# Nanobody side chains against a helical site on a Psychrobacter Hpt domain protein

The site on this Hpt domain-containing protein from Psychrobacter poses a problem of mixed chemistry. Its largely helical surface places leucines and a methionine among acidic side chains, so a binder must cover nonpolar groups without stranding nearby charges.

Target sequence: MSQTHDQTLTDIVIDYEQFDEMRDLLEDDFQELVSTYIIDSRHRIGLLATAVTENDNVNGFEIAHAIKGASANLGAVQMLELSSKLQEASRANTINQYESTVKQMMAAMDTLEADIQKYLGLS

Starting nanobody (VHH): QVKLQESGGGLVQPGESLTLSCAVSVRLRLFQTLGWYRQAPGKQREMVASIDDDGSTNYLDSVKGRFTVSRDNTKNTVKLQMNSLKPEDTAIYYCNAAINSPLFDRDYWGQGTQVTVSS

Backbone model:
């Protein structure tokens, strides 16, 4: 049962069409949005890890929903897919079965930050 | 520059219907919340209806069951179906698109469209 929850992850890290459209929309404010997204998402992944350990599906749903919305907005595709999976797990009262998915989110966040910095010429 | 352009306002009789439409110059999926606000003469602007990315909606209590908000991501439009209109619905209606984050909030507004329900 639980193995099928962790088997699928897209290899697309960033939808650059979406990312660039957000950059064009926000102009000078874009860097602040990206920085805020990274800091907040890492914090929320930590909260998700706690929700998984405690089988706290109510908070898990709300935290995953917040990450999902911000990820869709920025074009962070792996983060969107992983947060969607955790949101559905929470709806099904099974979030405690998804510890490996939270670990995937931690790794995906590291990859995403590195790819953003490379794309924007910051690294 | 993002642009929001409302249309569909006008003068109607009580009990009639109107559909407001808002054309947005960028993709709707850039925003966490889309919606409609209204401002009657001498009143503060108030939220009428909102819709988020997953389709969740919120409505002002006085319009529940009469108004329906919807979005079309393909056409980049937000609509407000207003049924059973009453004189108290008379107001300028504004389209709103919002980006929300813990440290960054940005709202975009249309110019407004007048809805007048005669009494």
């Amino acid at each position: 049962m639980s193995q099928t929850h962790d088997q699928t992850l897209t290899d697309i890290v960033i939808d650059y069409e979406q990312f660039d459209e957000m950059r064009d929309l926000l102009e000078d404010d874009f860097q602040e949005l990206v920085s805020t997204y990274i800091i907040d998402s890492r914090h929320r992944i930590g909260l998700l890890a706690t929700a998984v350990t405690e089988n706290d599906n109510v908070n898990g749903f709300e935290i995953a929903h917040a990450i999902k919305g911000a990820s869709a907005n920025l074009g962070a595709v792996q983060m969107l897919e992983l947060s969607s999976k955790l949101q559905e797990a929470s709806r099904a009262n099974t979030i405690n079965q998804y510890e490996s998915t939270v670990k995937q989110m931690m790794a995906a966040m590291d990859t995403l930050e590195a790819d953003i910095q490379k794309y924007l010429g910051l690294s | 520059q993002v642009k929001l352009q409302e249309s569909g306002g006008g003068l109607v009789q009580p009990g009639e219907s109107l559909t407001l439409s808002c054309a947005v110059s960028v993709r709707l999926r850039l925003f966490q919340t889309l919606g409609w606000y209204r401002q009657a003469p001498g009143k503060q602007r108030e939220m009428v209806a909102s819709i988020d990315d997953d389709g969740s909606t919120n409505y002002l209590d006085s319009v529940k069951g009469r108004f329906t908000v919807s979005r079309d991501n393909t056409k980049n439009t937000v609509k407000l179906q207003m049924n059973s209109l009453k004189p108290e619905d008379t107001a300028i209606y504004y389209c709103n698109a919002a980006i929300n984050s813990p440290l960054f909030d940005r709202d975009y507004w249309g110019q407004g469209t007048q809805v007048t329900v005669s009494s």

Residues are numbered sequentially along each chain, not by an antibody scheme. All structures and binding changes come from a computational model, and none is measured. Each design alters the parent, meaning the best design so far.

## 1. Position 106 in CDR3

With lysine in place of Arg106, predicted affinity rises. The starting nanobody has no reliable pose, whereas Lys106 lies against target Leu26 and forms a salt bridge with target Asp29. Lysine's hydrocarbon stem and charged tip suit this pair, although there are no earlier contacts to show why arginine fares worse. This design becomes the parent.

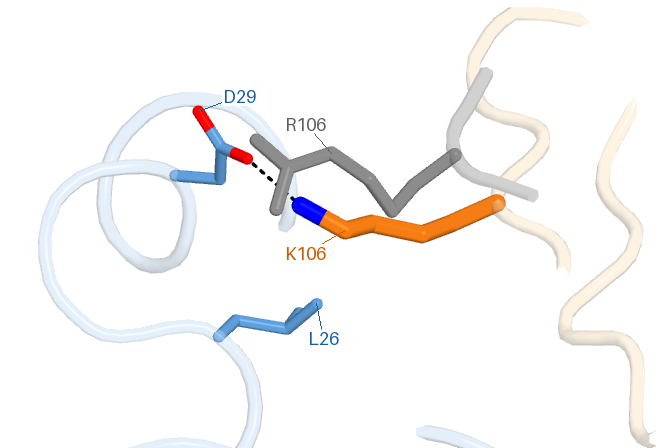
Lysine in place of Arg106 beside Leu26 and Asp29, with the old side chain gray, the new one orange and target residues blue. The close-ups each come from a single predicted structure, whose polar contacts are dashed; the description keeps to bonds found in a majority of the models.

## 2. Position 104 in CDR3

Tryptophan in place of Phe104 is predicted to be damaging. The parent's phenyl ring rests on target Leu26, Asp29, Glu32 and Leu33, but the variant cannot be placed with confidence. The larger indole may not fit there.

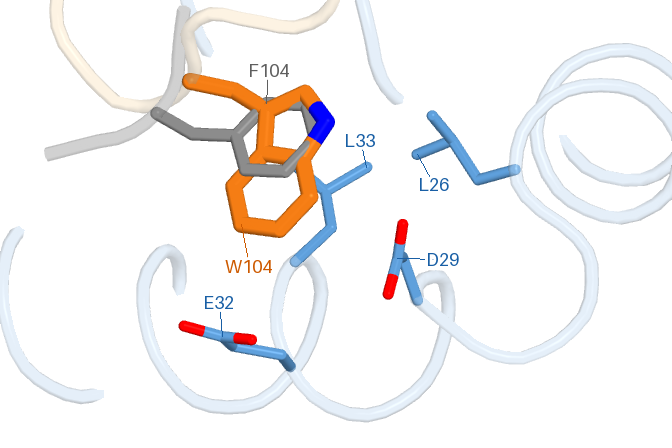
Tryptophan in place of Phe104, with target Leu26, Asp29, Glu32 and Leu33.

## 3. Position 30 in CDR1

Glutamate in place of Leu30 lowers predicted affinity. Leucine contacts target Glu21, Met22 and Leu25, while glutamate leaves the pose uncertain. A negative charge is probably unwelcome between nonpolar groups and another acid.

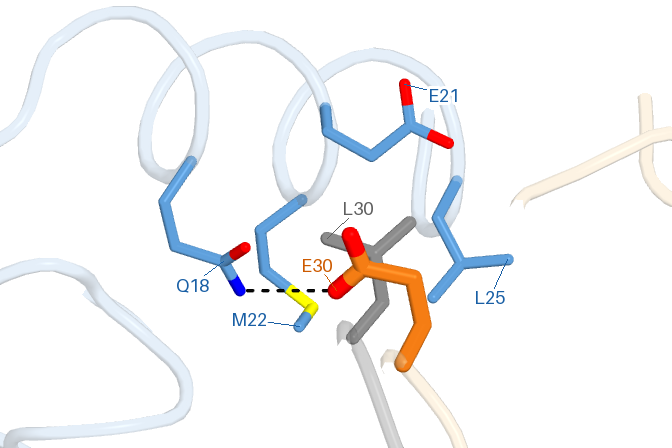
Glutamate in place of Leu30, with target Glu21, Met22 and Leu25.

## 4. Position 103 in CDR3

Serine in place of Leu103 is predicted to be advantageous. Leucine merely lies against target Thr36 and Asp40. Serine keeps the Thr36 contact and hydrogen-bonds to Asp40 through both backbone and side chain, which likely serves the carboxylate better. The change is carried forward.

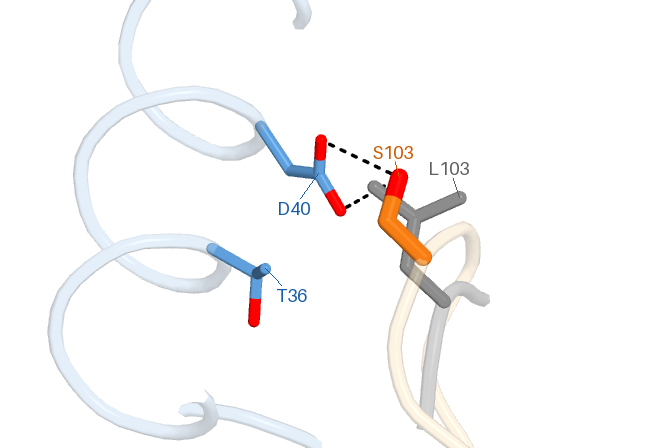
Serine in place of Leu103, with target Thr36 and Asp40.

## 5. Position 104 in CDR3

Predicted affinity falls sharply with histidine in place of Phe104. The smaller, polar ring retains target Leu26 and Asp29 but loses Glu32 and Leu33. Binder Pro102, Ser103 and Lys106 also give up contacts, suggesting a disturbed loop. New links from binder Arg27 to target Glu17 and from Ser103 to target Thr36 do not compensate.

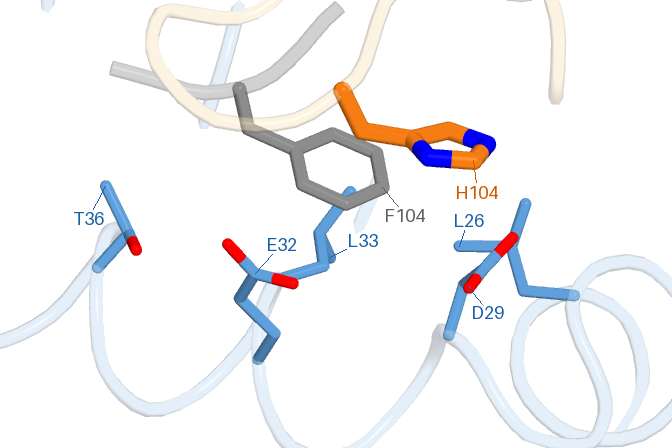
Histidine in place of Phe104, with target Leu26, Asp29, Glu32 and Leu33.

## 6. Position 30 in CDR1

Phenylalanine in place of Leu30 is predicted to be severely damaging. The ring touches the same target residues, Glu21, Met22 and Leu25. However, binder Phe31 loses target Leu25, and binder Ile99 loses target Met22 and Leu26, so the added bulk may displace its neighbors.

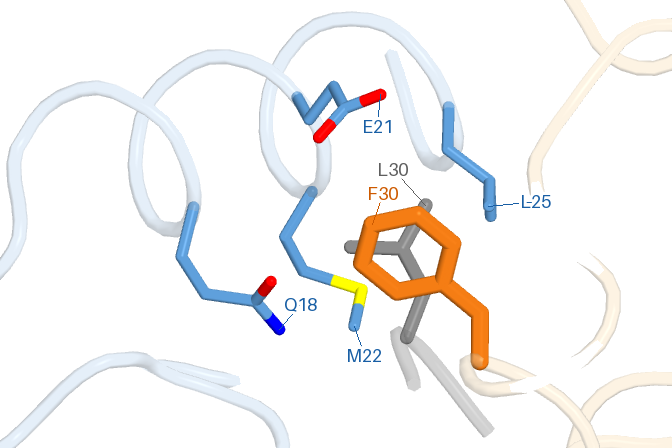
Phenylalanine in place of Leu30, with target Glu21, Met22 and Leu25.

## 7. Position 99 in CDR3

Valine in place of Ile99 raises predicted affinity. Isoleucine reaches target Met22, Leu25 and Leu26, whereas the shorter valine meets only Met22. The contacts do not explain the gain, though relief of crowding is possible. Val99 joins the parent.

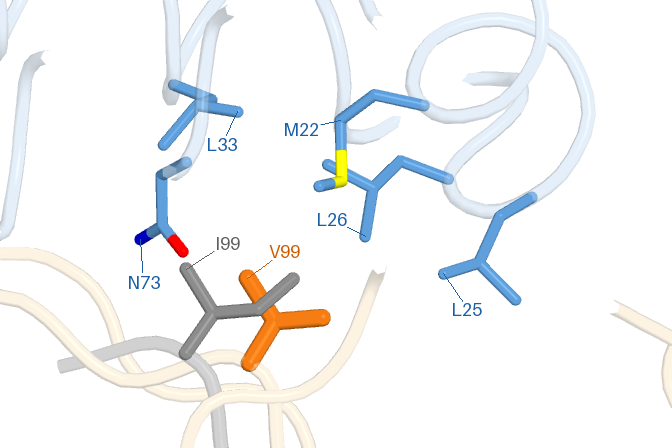
Valine in place of Ile99, with target Met22, Leu25 and Leu26.

## 8. Position 31 in CDR1

With leucine in place of Phe31, predicted affinity falls. Phenylalanine sits against target Leu25, which leucine only grazes, and binder Tyr108 loses its hydrogen bond to the Leu25 backbone. Despite a new salt bridge from binder Arg29 to target Glu21, the ring's coverage appears to matter more.

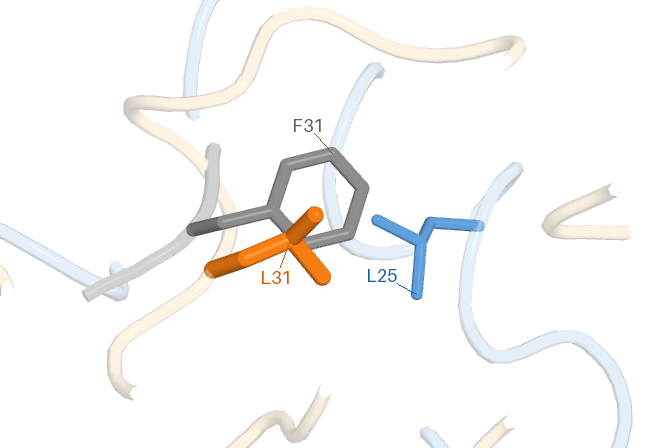
Leucine in place of Phe31, with target Leu25.

## 9. Position 31 in CDR1

Valine in place of Phe31 brings a large fall in predicted affinity. The parent's contact with target Leu25 gives way to an unresolved pose. Valine is shorter still than leucine, which suggests that this position needs reach as well as hydrophobicity.

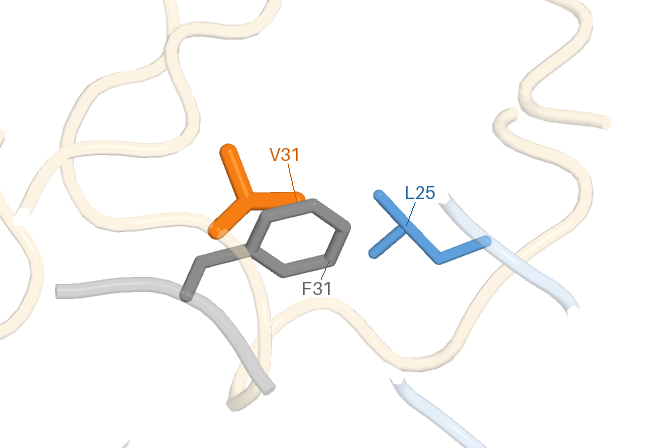
Valine in place of Phe31, with target Leu25.

## 10. Position 104 in CDR3

Isoleucine in place of Phe104 is predicted to be highly damaging. It keeps target Asp29 and Leu33 but misses Leu26 and Glu32. Binder Val99 leaves target Met22, and binder Ser103 loses a hydrogen bond to target Asp40, while Arg27 and Arg29 in CDR1 find new polar partners. A branched chain seems a poor substitute for the flat ring.

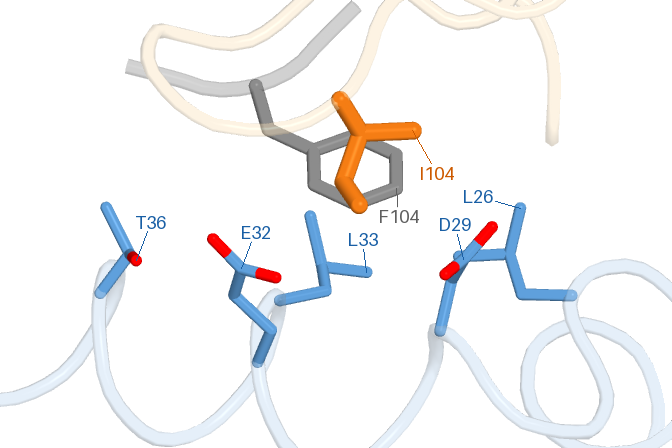
Isoleucine in place of Phe104, with target Leu26, Asp29, Glu32 and Leu33.

## 11. Position 27 in CDR1

Lysine in place of Arg27 is predicted to be tolerated. It preserves the packing and salt bridge with target Glu21 and also pairs with target Glu17. The extra ion pair brings no clear benefit, perhaps because water competes for these charges, and the parent keeps arginine.

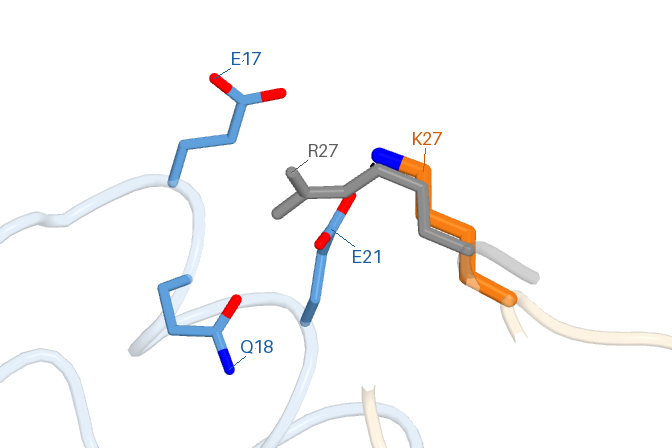
Lysine in place of Arg27, with target Glu17 and Glu21.

## 12. Position 106 in CDR3

Arginine in place of Lys106 leaves predicted affinity about level. It keeps lysine's contact with target Leu26 and salt bridge to Asp29, adding packing against Asp29 and a bridge to Glu32. The benefit of lysine in design 1 may therefore depend on the rest of the loop, which has since changed. Lys106 stays.

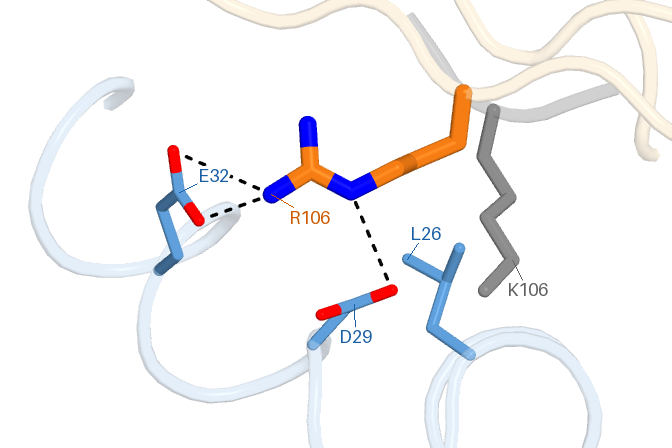
Arginine in place of Lys106, with target Leu26, Asp29 and Glu32.

## 13. Position 104 in CDR3

Predicted affinity drops steeply with tyrosine in place of Phe104. The ring still meets target Leu26, Asp29 and Leu33 and gains a hydrogen bond to Asp29, but it loses Glu32. These modest differences do not fully explain the drop; the hydroxyl may be costly to accommodate.

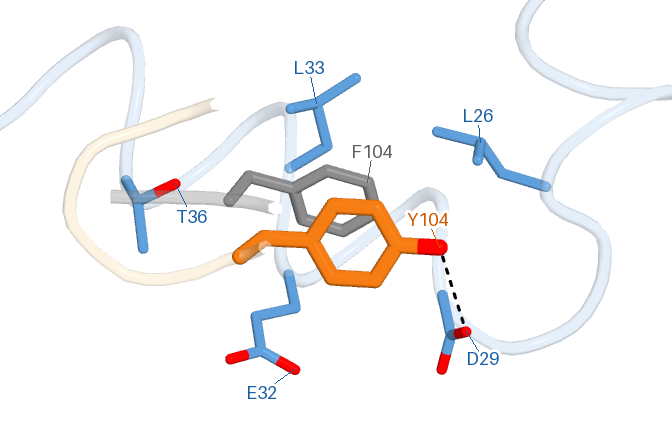
Tyrosine in place of Phe104, with target Leu26, Asp29, Glu32 and Leu33.

## 14. Position 30 in CDR1

Histidine in place of Leu30 is predicted to be strongly damaging. It retains target Glu21, Met22 and Leu25 and even hydrogen-bonds to Glu21, so the contacts alone give no explanation. Together with glutamate and phenylalanine, it suggests a need for leucine's aliphatic shape.

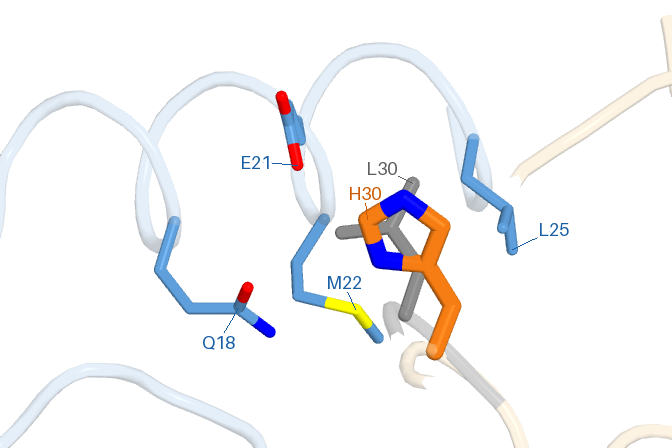
Histidine in place of Leu30, with target Glu21, Met22 and Leu25.

## 15. Position 27 in CDR1

With asparagine in place of Arg27, predicted affinity is essentially unchanged. A hydrogen bond to target Glu21 replaces the salt bridge and packing, so positive charge appears dispensable here. The change is not adopted.

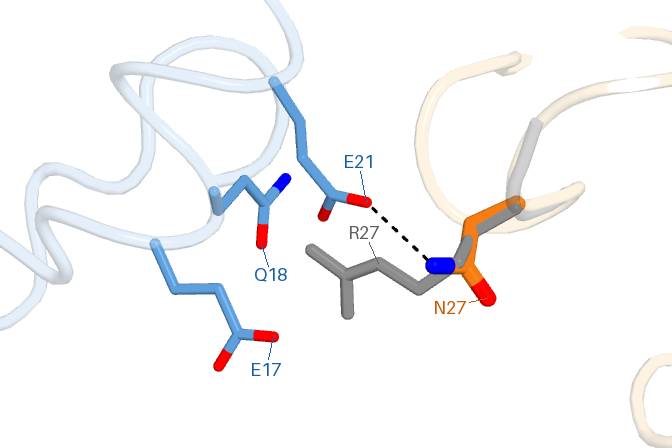
Asparagine in place of Arg27, with target Glu17 and Glu21.

## 16. Position 102 in CDR3

Predicted affinity rises with glutamine in place of Pro102. Proline touches only target Arg44. Glutamine lies along target Asp40, Arg44 and Ala70 and hydrogen-bonds to Ser41 and Arg44, its long amide side chain apparently suiting this polar patch. Binder Ser103 gains a backbone hydrogen bond to Asp40 but leaves target Thr36, and binder Phe104 leaves target Asp29. This design becomes the parent.

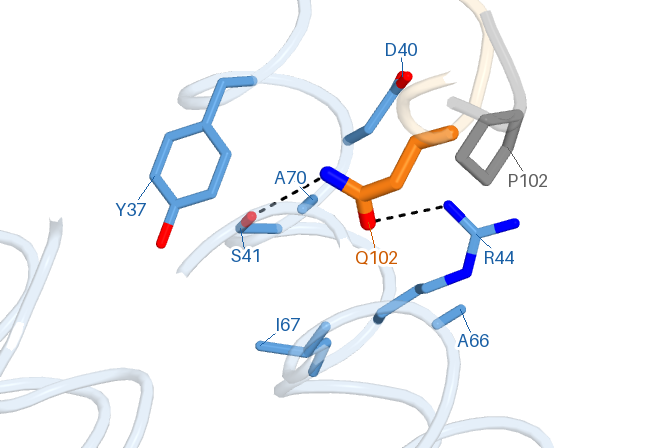
Glutamine in place of Pro102, with target Asp40, Ser41, Arg44 and Ala70.

## 17. Position 104 in CDR3

Arginine in place of Phe104 lowers predicted affinity greatly. Phenylalanine covers target Leu26, Glu32 and Leu33, whereas arginine holds no lasting contact despite the nearby acids. Binder Gln102 loses contacts with target Asp40, Ser41 and Arg44. New CDR1 contacts and a salt bridge from binder Asp54 to target Lys68 suggest that the nanobody shifts without the ring.

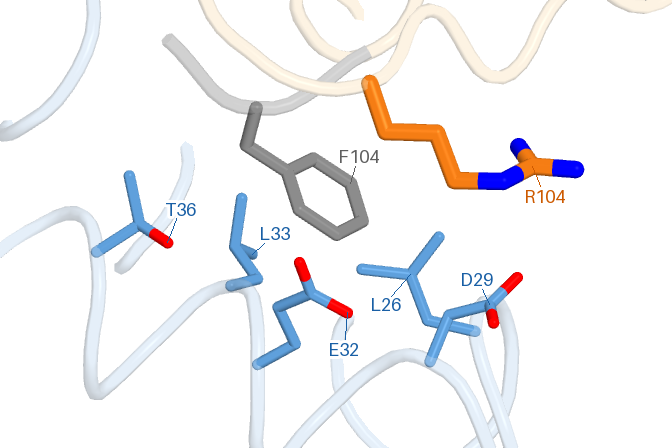
Arginine in place of Phe104, with target Leu26, Glu32 and Leu33.

## 18. Position 57 in CDR2

Leucine in place of Thr57 is predicted to be neutral. Neither side chain engages the target consistently, which probably explains the indifference, and threonine is retained.

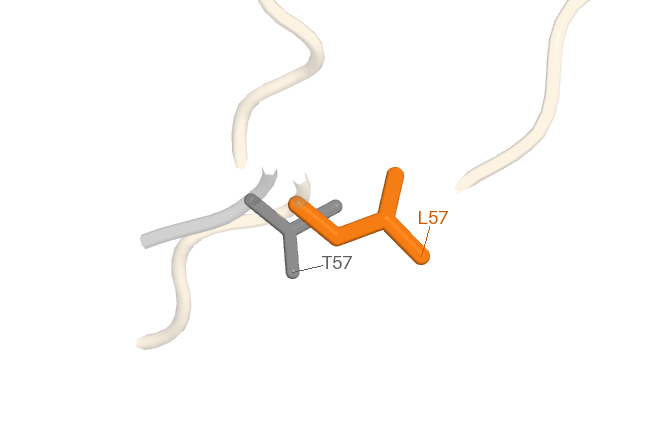
Leucine in place of Thr57, with no target residue near enough to draw.

## What the target favors

The best design overall is design 16, which carries Val99, Gln102, Ser103 and Lys106. Its predicted affinity is far above that of the start, and its interface is modelled with confidence.

Final sequence: QVKLQESGGGLVQPGESLTLSCAVSVRLRLFQTLGWYRQAPGKQREMVASIDDDGSTNYLDSVKGRFTVSRDNTKNTVKLQMNSLKPEDTAIYYCNAAVNSQSFDKDYWGQGTQVTVSS

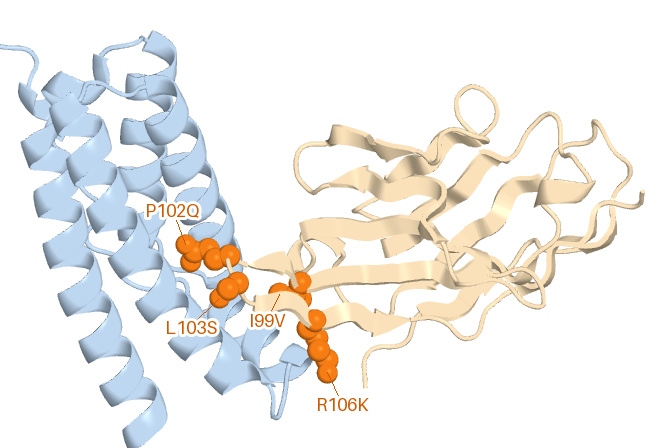
The final complex, with the target pale blue, the binder pale orange and side chains that differ from the start as orange spheres.

The predictions favor closely fitted nonpolar side chains over target Met22, Leu25, Leu26 and Leu33. On the binder, this means leucine at 30, phenylalanine at 31 and 104, and the compact valine at 99. Binder Val2 and Tyr108 also contact Leu25, but are untested.

Near target Asp40, Ser41 and Arg44, the predictions favor neutral hydrogen bonders: glutamine at binder position 102 and serine at 103. Either lysine or arginine at 106 serves target Asp29 in the later parent, while position 27 accepts a basic or amide partner for target Glu21.

The changes to avoid are smaller aliphatic residues at 31, charged or aromatic residues at 30, and departures from phenylalanine at 104, where even tyrosine is predicted to be damaging. In these models, an added salt bridge or hydrogen bond does not make up for a poorer fit at those positions.